Swapping residues in a nanobody against flagellar protein FlgN

The target is the bacterial flagellar protein FlgN: MQSTIDKAALNRLTHILTQEVSLCKKLFKLTTSAPPILASDNAEKITSLLGVLDTQATELKALSMTRMALMLEFARLLGIPVISSSGTAHLKLRKLADVVSEPFSTSFRNFSSELNQLARLIQSAQSDNAYIIHRARDYINATLRLLVSAQNSFGYSGELNQKNSVQLHTLA

The starting binder is a nanobody, numbered sequentially like the target: QVQLQESGGGLVQAGGSLRLSCAASGSISSFNGVGWYRQAPGKQREFVAISISGDLFYAGSVKGRFTISRDNAKNTVYLQMNSLEPEDTAVYYCNVMRGDDQYWGQGTQVTVSA

The two are predicted to dock like this:
Amino acid sequence: MQSTIDKAALNRLTHILTQEVSLCKKLFKLTTSAPPILASDNAEKITSLLGVLDTQATELKALSMTRMALMLEFARLLGIPVISSSGTAHLKLRKLADVVSEPFSTSFRNFSSELNQLARLIQSAQSDNAYIIHRARDYINATLRLLVSAQNSFGYSGELNQKNSVQLHTLA
Amino acid sequence: QVQLQESGGGLVQAGGSLRLSCAASGSISSFNGVGWYRQAPGKQREFVAISISGDLFYAGSVKGRFTISRDNAKNTVYLQMNSLEPEDTAVYYCNVMRGDDQYWGQGTQVTVSA
């Protein structure tokens, strides 16, 4: 059984992919500019930056979900098996590129490569940012362990069973 | 298959400049991605500069100091490195991509002495 995908549908996927690449590039620029701000003591700038990062990541997620939904419909129409992992269905863009006509075959391969490269770059930059945040959390946790230890020392002789919760609520 | 050869590395004093070149064995005009990565001893290879579909991106540690460019007529990718710091010491690798194909050079050593 053979199905075809009309050009309007392929152009719609192309438009979504163009938007995804554009948003990935914006997210990458913002993510790589983050370390000096994250290392500062300016809480207002940190909060503003994290808000913009969250907004852009949310928009990218929405575009990616729309792209995947359209790609899965194409897979259904073309009889392409989808890869399922732990109940999650997905289809690689390169796989779709193998079965569509030119110029879309070449275009989708280029989008696949570009999105993969941008994803790796963003992931690396986010890992660097998370390392900065992780160090701050490790310092806080070490400080809290000292506070719990001091609490236990002050209250030992009968208070060990009652005061440990005081420190925990100040973190939440 | 495209082969890449980096050149222009070497030893330079902190504050100095180097220009790396990456000569390709064939046309690079069809490649939508060109870039430079680096790897310091004991560290993972890291992004330095990349051009993706004409947009330029730089690692935060090199922004304002490094400039990527390409000359399609000469099939060459460049990295201009100014205001070099000892932390820039690494093997620098050229990368080009077209579709799913990626090609890497063998690398050129850059050493920045204090």

All structures and binding outcomes here are predicted by computer, and none has been measured.

1. The first mutant carries Gly99→Ser in the binder's CDR3, and it ranks lower than the starting design, which serves as the reference. Gly99 makes a backbone hydrogen bond to the target's Ser113. With serine there, the model finds no reliable pose, so the new contacts cannot be read. Glycine allows close approaches and backbone angles that other residues find difficult, and even a small side chain may interfere with this bond.

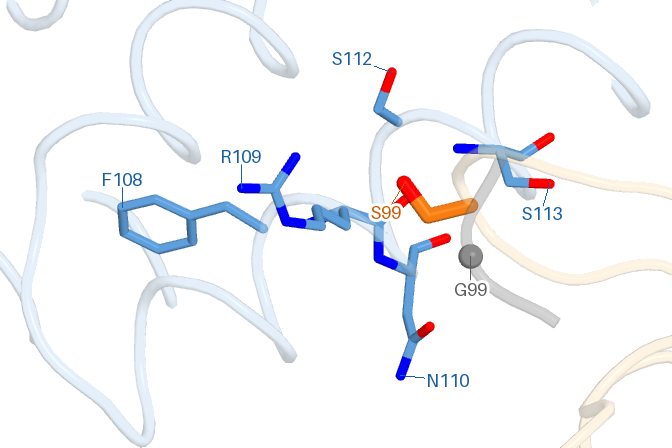
Gly99→Ser overlaid on the earlier pose near target Arg109, Asn110 and Ser113, with the old residue in gray, the new one in orange and the target's residues in blue. Dashes in these pictures mark polar contacts in a single prediction; the text goes by what most predictions agree on, which may be fewer bonds.

2. Phe57→Pro, in the binder's CDR2, gives a far poorer predicted binder. In the reference, the phenyl ring lies against the target's Lys25, Phe28 and Lys29. This suits phenylalanine, which can meet both another aromatic ring and the hydrocarbon stems of the lysines. The mutant has no trustworthy placement on FlgN. Proline probably cannot cover the same surface, and its constrained backbone may also distort the binder.

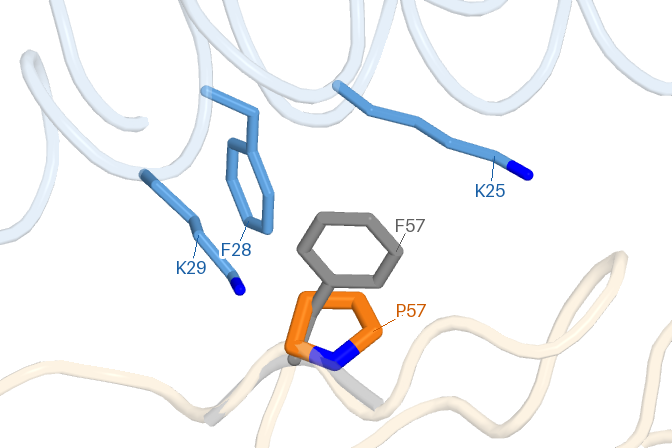
Phe57→Pro overlaid on the earlier pose, with target Lys25, Phe28 and Lys29.

3. With Asp100→Thr in CDR3, the nanobody underperforms the reference in silico by a wide margin. The binder's Asp100 rests against the target's Arg94 and forms a salt bridge with it. Threonine can make hydrogen bonds but has no negative charge to offer an arginine. The mutant's pose is too uncertain to inspect, though losing that charge pairing is a likely cause.

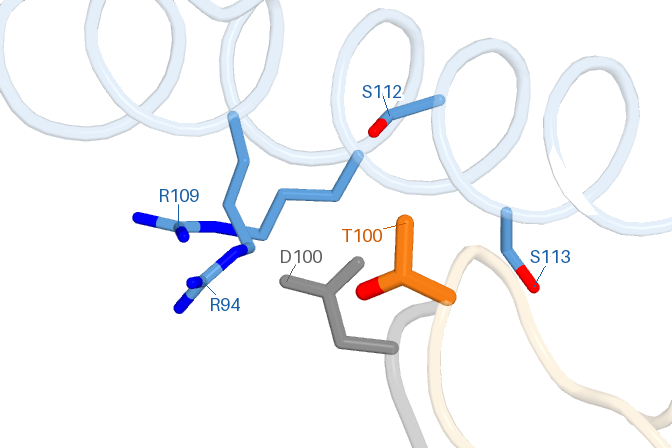
Asp100→Thr on the earlier pose, near target Arg94, Arg109, Ser112 and Ser113.

4. Asn32→Lys, in CDR1, ranks far lower. The binder's Asn32 only grazes the target's Asn110 and Glu114, so it might seem free to change, and a lysine might be expected to pair with the glutamate. Yet the model can no longer place the nanobody with confidence. The light original contacts do not explain so large a loss, although the site may need a short polar side chain.

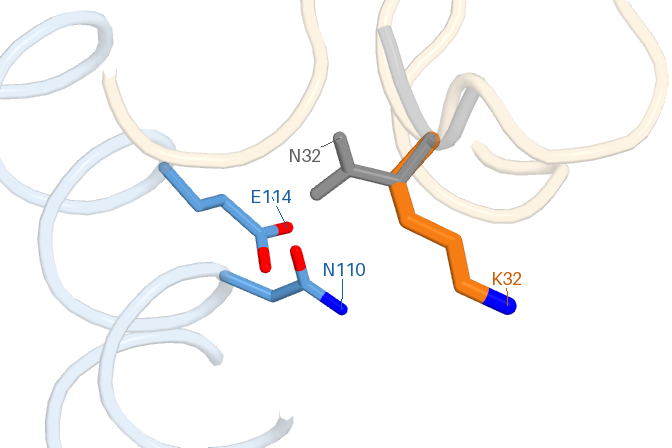
Asn32→Lys superimposed on the earlier pose beside target Asn110 and Glu114.

5. The swap Gln102→Tyr in CDR3 makes a poorer predicted binder. In the reference, Gln102 just brushes the target's Arg120. An aromatic ring can in principle stack against an arginine, but this mutant yields no dependable pose in which to look for that. One possibility is that the rigid, bulky ring is harder to accommodate than the flexible glutamine.

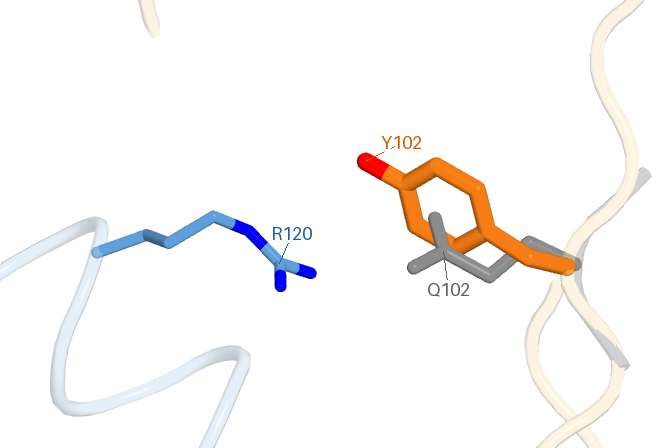
Gln102→Tyr on the earlier pose, next to target Arg120.

6. At the binder's position 57, Phe57→Val ranks far below the reference. Valine keeps the hydrophobic character of the ring that sits against the target's Lys25, Phe28 and Lys29, but it is short and branches close to the backbone. No convincing complex emerges. Since valine lacks proline's backbone restriction, the result suggests that the size and shape of the side chain matter, and that being nonpolar is not enough.

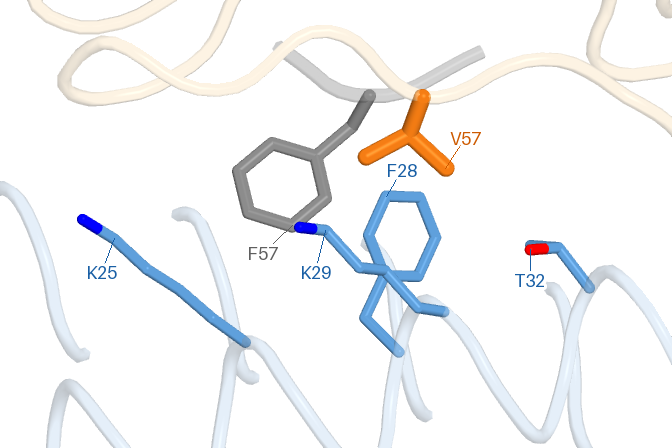
Phe57→Val with target Lys25, Phe28, Lys29 and Thr32.

7. The mutant with Phe57→Tyr underperforms heavily in silico. Tyrosine retains the whole ring that meets the target's Lys25, Phe28 and Lys29 and adds only a hydroxyl, yet the binding pose becomes uncertain. The hydroxyl may lack room, or may be buried without a hydrogen-bond partner. Together with proline and valine, this points to a site closely fitted to phenylalanine itself.

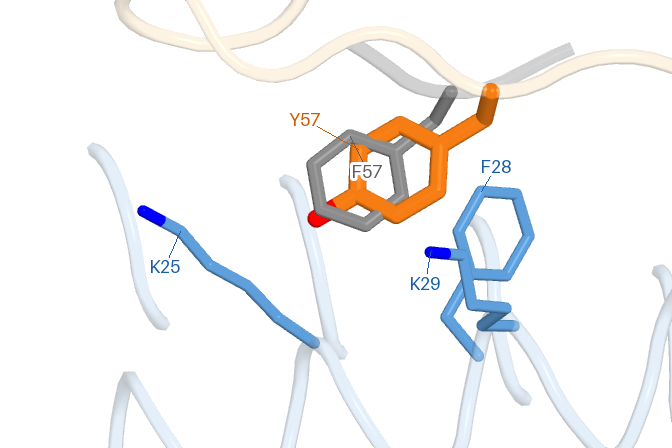
Phe57→Tyr beside target Lys25, Phe28 and Lys29.

8. Met97→Leu, in CDR3, outperforms the reference in silico. Both side chains lie against the target's Gln117, so the main partner stays the same. The new contacts appear in CDR1, where the binder's Asn32 now hydrogen-bonds to the backbone of target Asn110 and to Ser113. Leucine is about as large as methionine but less flexible, and it may settle the neighboring loops into a closer fit. A swap can thus show its effect away from the changed residue. This mutant becomes the reference.

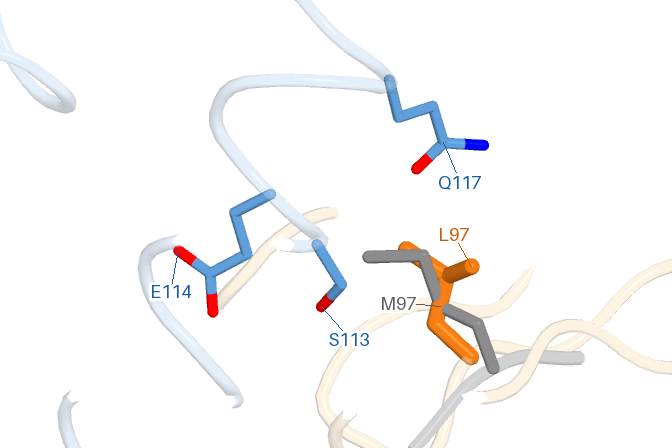
Met97→Leu with target Ser113, Glu114 and Gln117.

9. Adding Val34→Leu in CDR1 gives a better predicted binder. Neither valine nor leucine at this binder position makes lasting contact with FlgN, so the contacts do not account for the gain. The larger side chain might improve packing within the nanobody and support the loop that carries Asn32, but that is conjecture. The swap is kept, and the reference now holds Leu34 and Leu97.

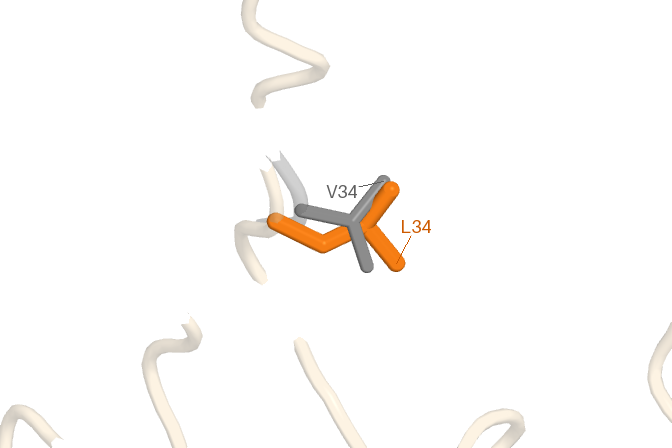
Val34→Leu in the binder, with no target residue close enough to be drawn.

10. Asp55→Tyr, in CDR2, drops the design far down the ranking. The binder's Asp55 lies against the target's Lys25 and makes a salt bridge with it. Tyrosine removes the negative charge and adds a large ring near the spot where the binder's Ile52 and Phe57 already meet that lysine. The model cannot settle on a pose, and either the missing charge or crowding could be responsible.

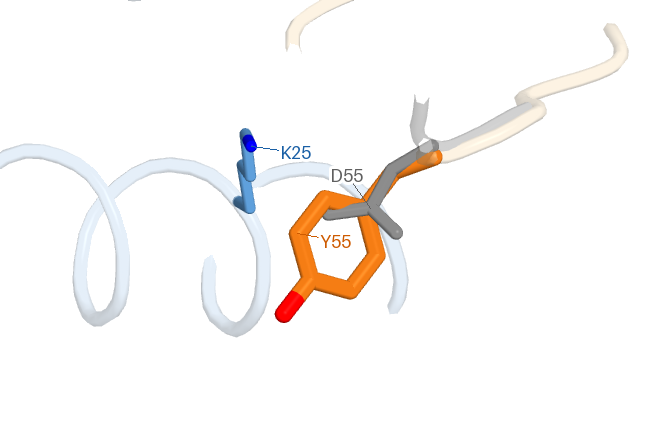
Asp55→Tyr overlaid on the earlier pose at target Lys25.

11. With Gln102→Glu in CDR3, the mutant ranks higher than the reference. The binder's glutamine makes only glancing contact with the target's Gln117 and Arg120, whereas glutamate forms a salt bridge with Arg120. Nearby, the binder's Asp100 also comes to rest against target Arg109. Glutamate has nearly the shape of glutamine, so it adds a complementary charge without adding bulk, which may be why it fares differently from tyrosine. Glu102 joins Leu34 and Leu97 in the new reference.

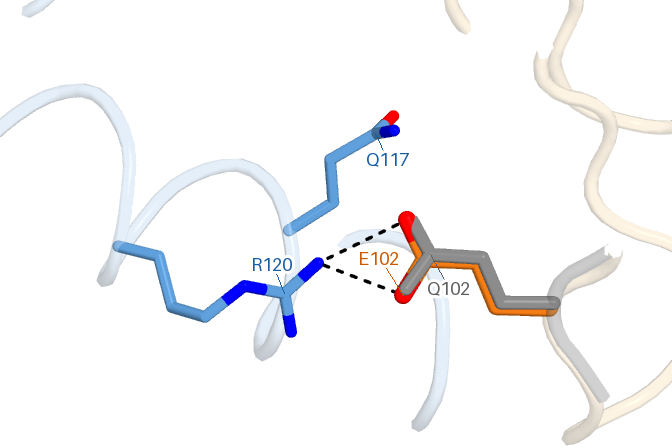
Gln102→Glu with target Gln117 and Arg120.

12. Asp100→His underperforms in silico. In the current reference, the binder's Asp100 touches the target's Arg94 and Arg109 and forms salt bridges with both. Histidine still lies against these arginines, but the salt bridges are gone. Because the contact survives while the charge pairing does not, this mutant supports the reading suggested by threonine: the position seems to need a negative charge, and filling the space does not replace it.

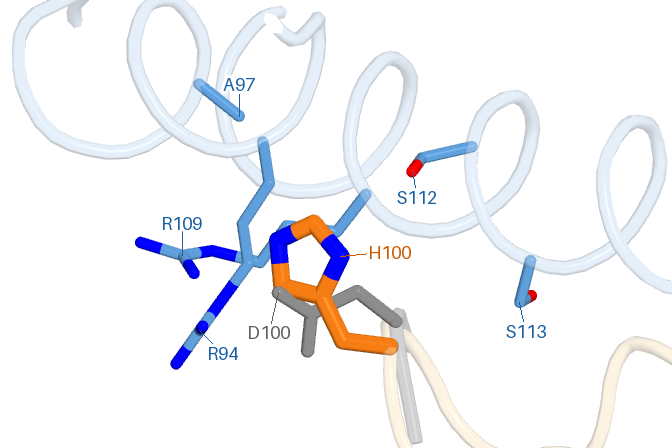
Asp100→His near target Arg94, Arg109, Ser112 and Ser113.

13. A much poorer predicted binder results from Asp55→Trp in CDR2. The swap gives up the binder's salt bridge to target Lys25, and the complex is no longer modelled with any certainty. Tryptophan can interact well with lysines in other settings, but neither it nor tyrosine stands in for aspartate here. Both are large as well as uncharged, so these mutants cannot separate the effect of size from that of charge.

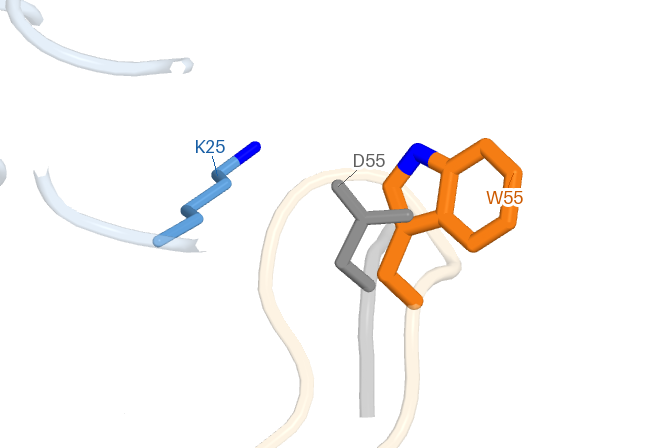
Asp55→Trp superimposed on the earlier pose beside target Lys25.

14. Phe57→Tyr, now made in the reference carrying Leu34, Leu97 and Glu102, ranks far lower. The binder's Phe57 still sits against the target's Lys25, Phe28 and Lys29, and tyrosine again leaves the pose unresolved. The gains elsewhere do not make up for the added hydroxyl. Seeing the same result in both backgrounds strengthens the inference that this patch favors a plain phenyl ring.

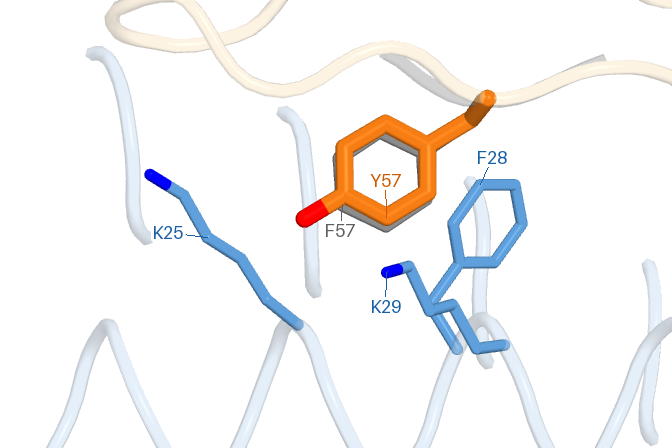
Phe57→Tyr in the updated binder, with target Lys25, Phe28 and Lys29.

15. The CDR2 swap Ser53→Asn underperforms by a large margin in silico. The binder's Ser53 makes a hydrogen bond to the target's Glu114. Asparagine can also donate a hydrogen bond to a carboxylate, but it is larger and holds its donor farther from the backbone. The mutant gives no credible pose. The likely lesson is that this bond depends on distance and angle as much as on polarity.

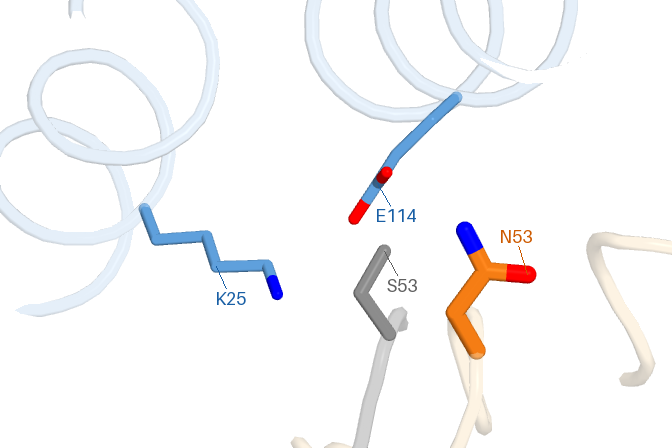
Ser53→Asn with target Lys25 and Glu114.

16. Asn32→Leu, in CDR1, is a far poorer predicted binder than the reference. By now the binder's Asn32 nestles against the target's Asn110 and Glu114, and it hydrogen-bonds to the Asn110 backbone, Ser113 and Glu114. Leucine is similar in size, but its side chain can make none of these bonds, and the model loses confidence in the pose. With the earlier lysine result, this suggests that the site needs both the compact shape and the polar amide of asparagine.

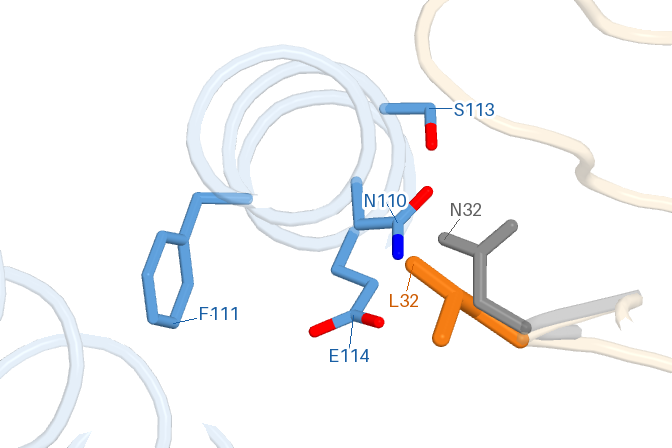
Asn32→Leu on the earlier pose, near target Asn110, Ser113 and Glu114.

The best design carries Val34→Leu, Met97→Leu and Gln102→Glu. It ranks far higher than the starting nanobody, and its interface is predicted with confidence.

Its sequence is: QVQLQESGGGLVQAGGSLRLSCAASGSISSFNGLGWYRQAPGKQREFVAISISGDLFYAGSVKGRFTISRDNAKNTVYLQMNSLEPEDTAVYYCNVLRGDDEYWGQGTQVTVSA

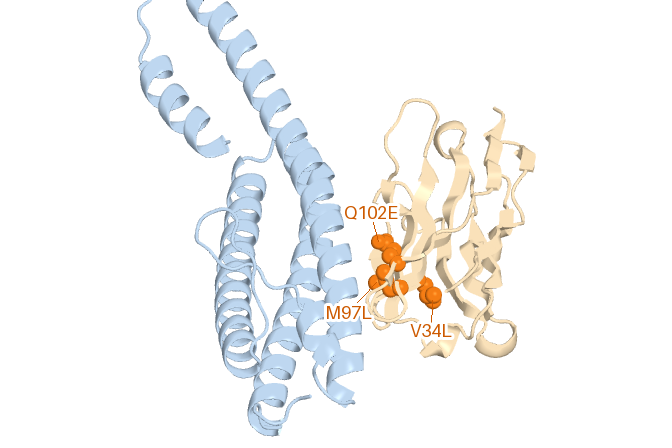
The whole final complex, with FlgN in pale blue, the nanobody in pale orange and the side chains that differ from the start as orange spheres.

On this helical surface of FlgN, the predictions favor a binder that meets basic residues with acidic ones. The binder's Asp55 pairs with target Lys25, Asp100 with Arg94 and Arg109, and Glu102 with Arg120. They also favor close nonpolar packing: the binder's Phe57 against target Lys25, Phe28 and Lys29, and Leu97 against Ser113, Glu114 and Gln117. Leucine is preferred to valine at binder position 34, although it makes no steady contact with the target.

Along the target's stretch from Asn110 to Glu114, the modelled interface calls for small residues that place hydrogen bonds precisely. These are the binder's Asn32, Ser53 and, through its backbone, Gly99. Other binder residues contribute in the final model but were never varied: Phe47 lies against target Phe28, Thr32 and Leu121, Ile52 against Lys25, Glu114 and Leu118, and Tyr37 and Asn95 hydrogen-bond to Gln117.

The predictions argue against giving up the binder's acidic side chains at 55 and 100, placing aromatic rings at 55 or 102, enlarging Gly99 or Ser53, and making position 32 long and charged or nonpolar. They also disfavor replacing Phe57, even with a residue as similar as tyrosine.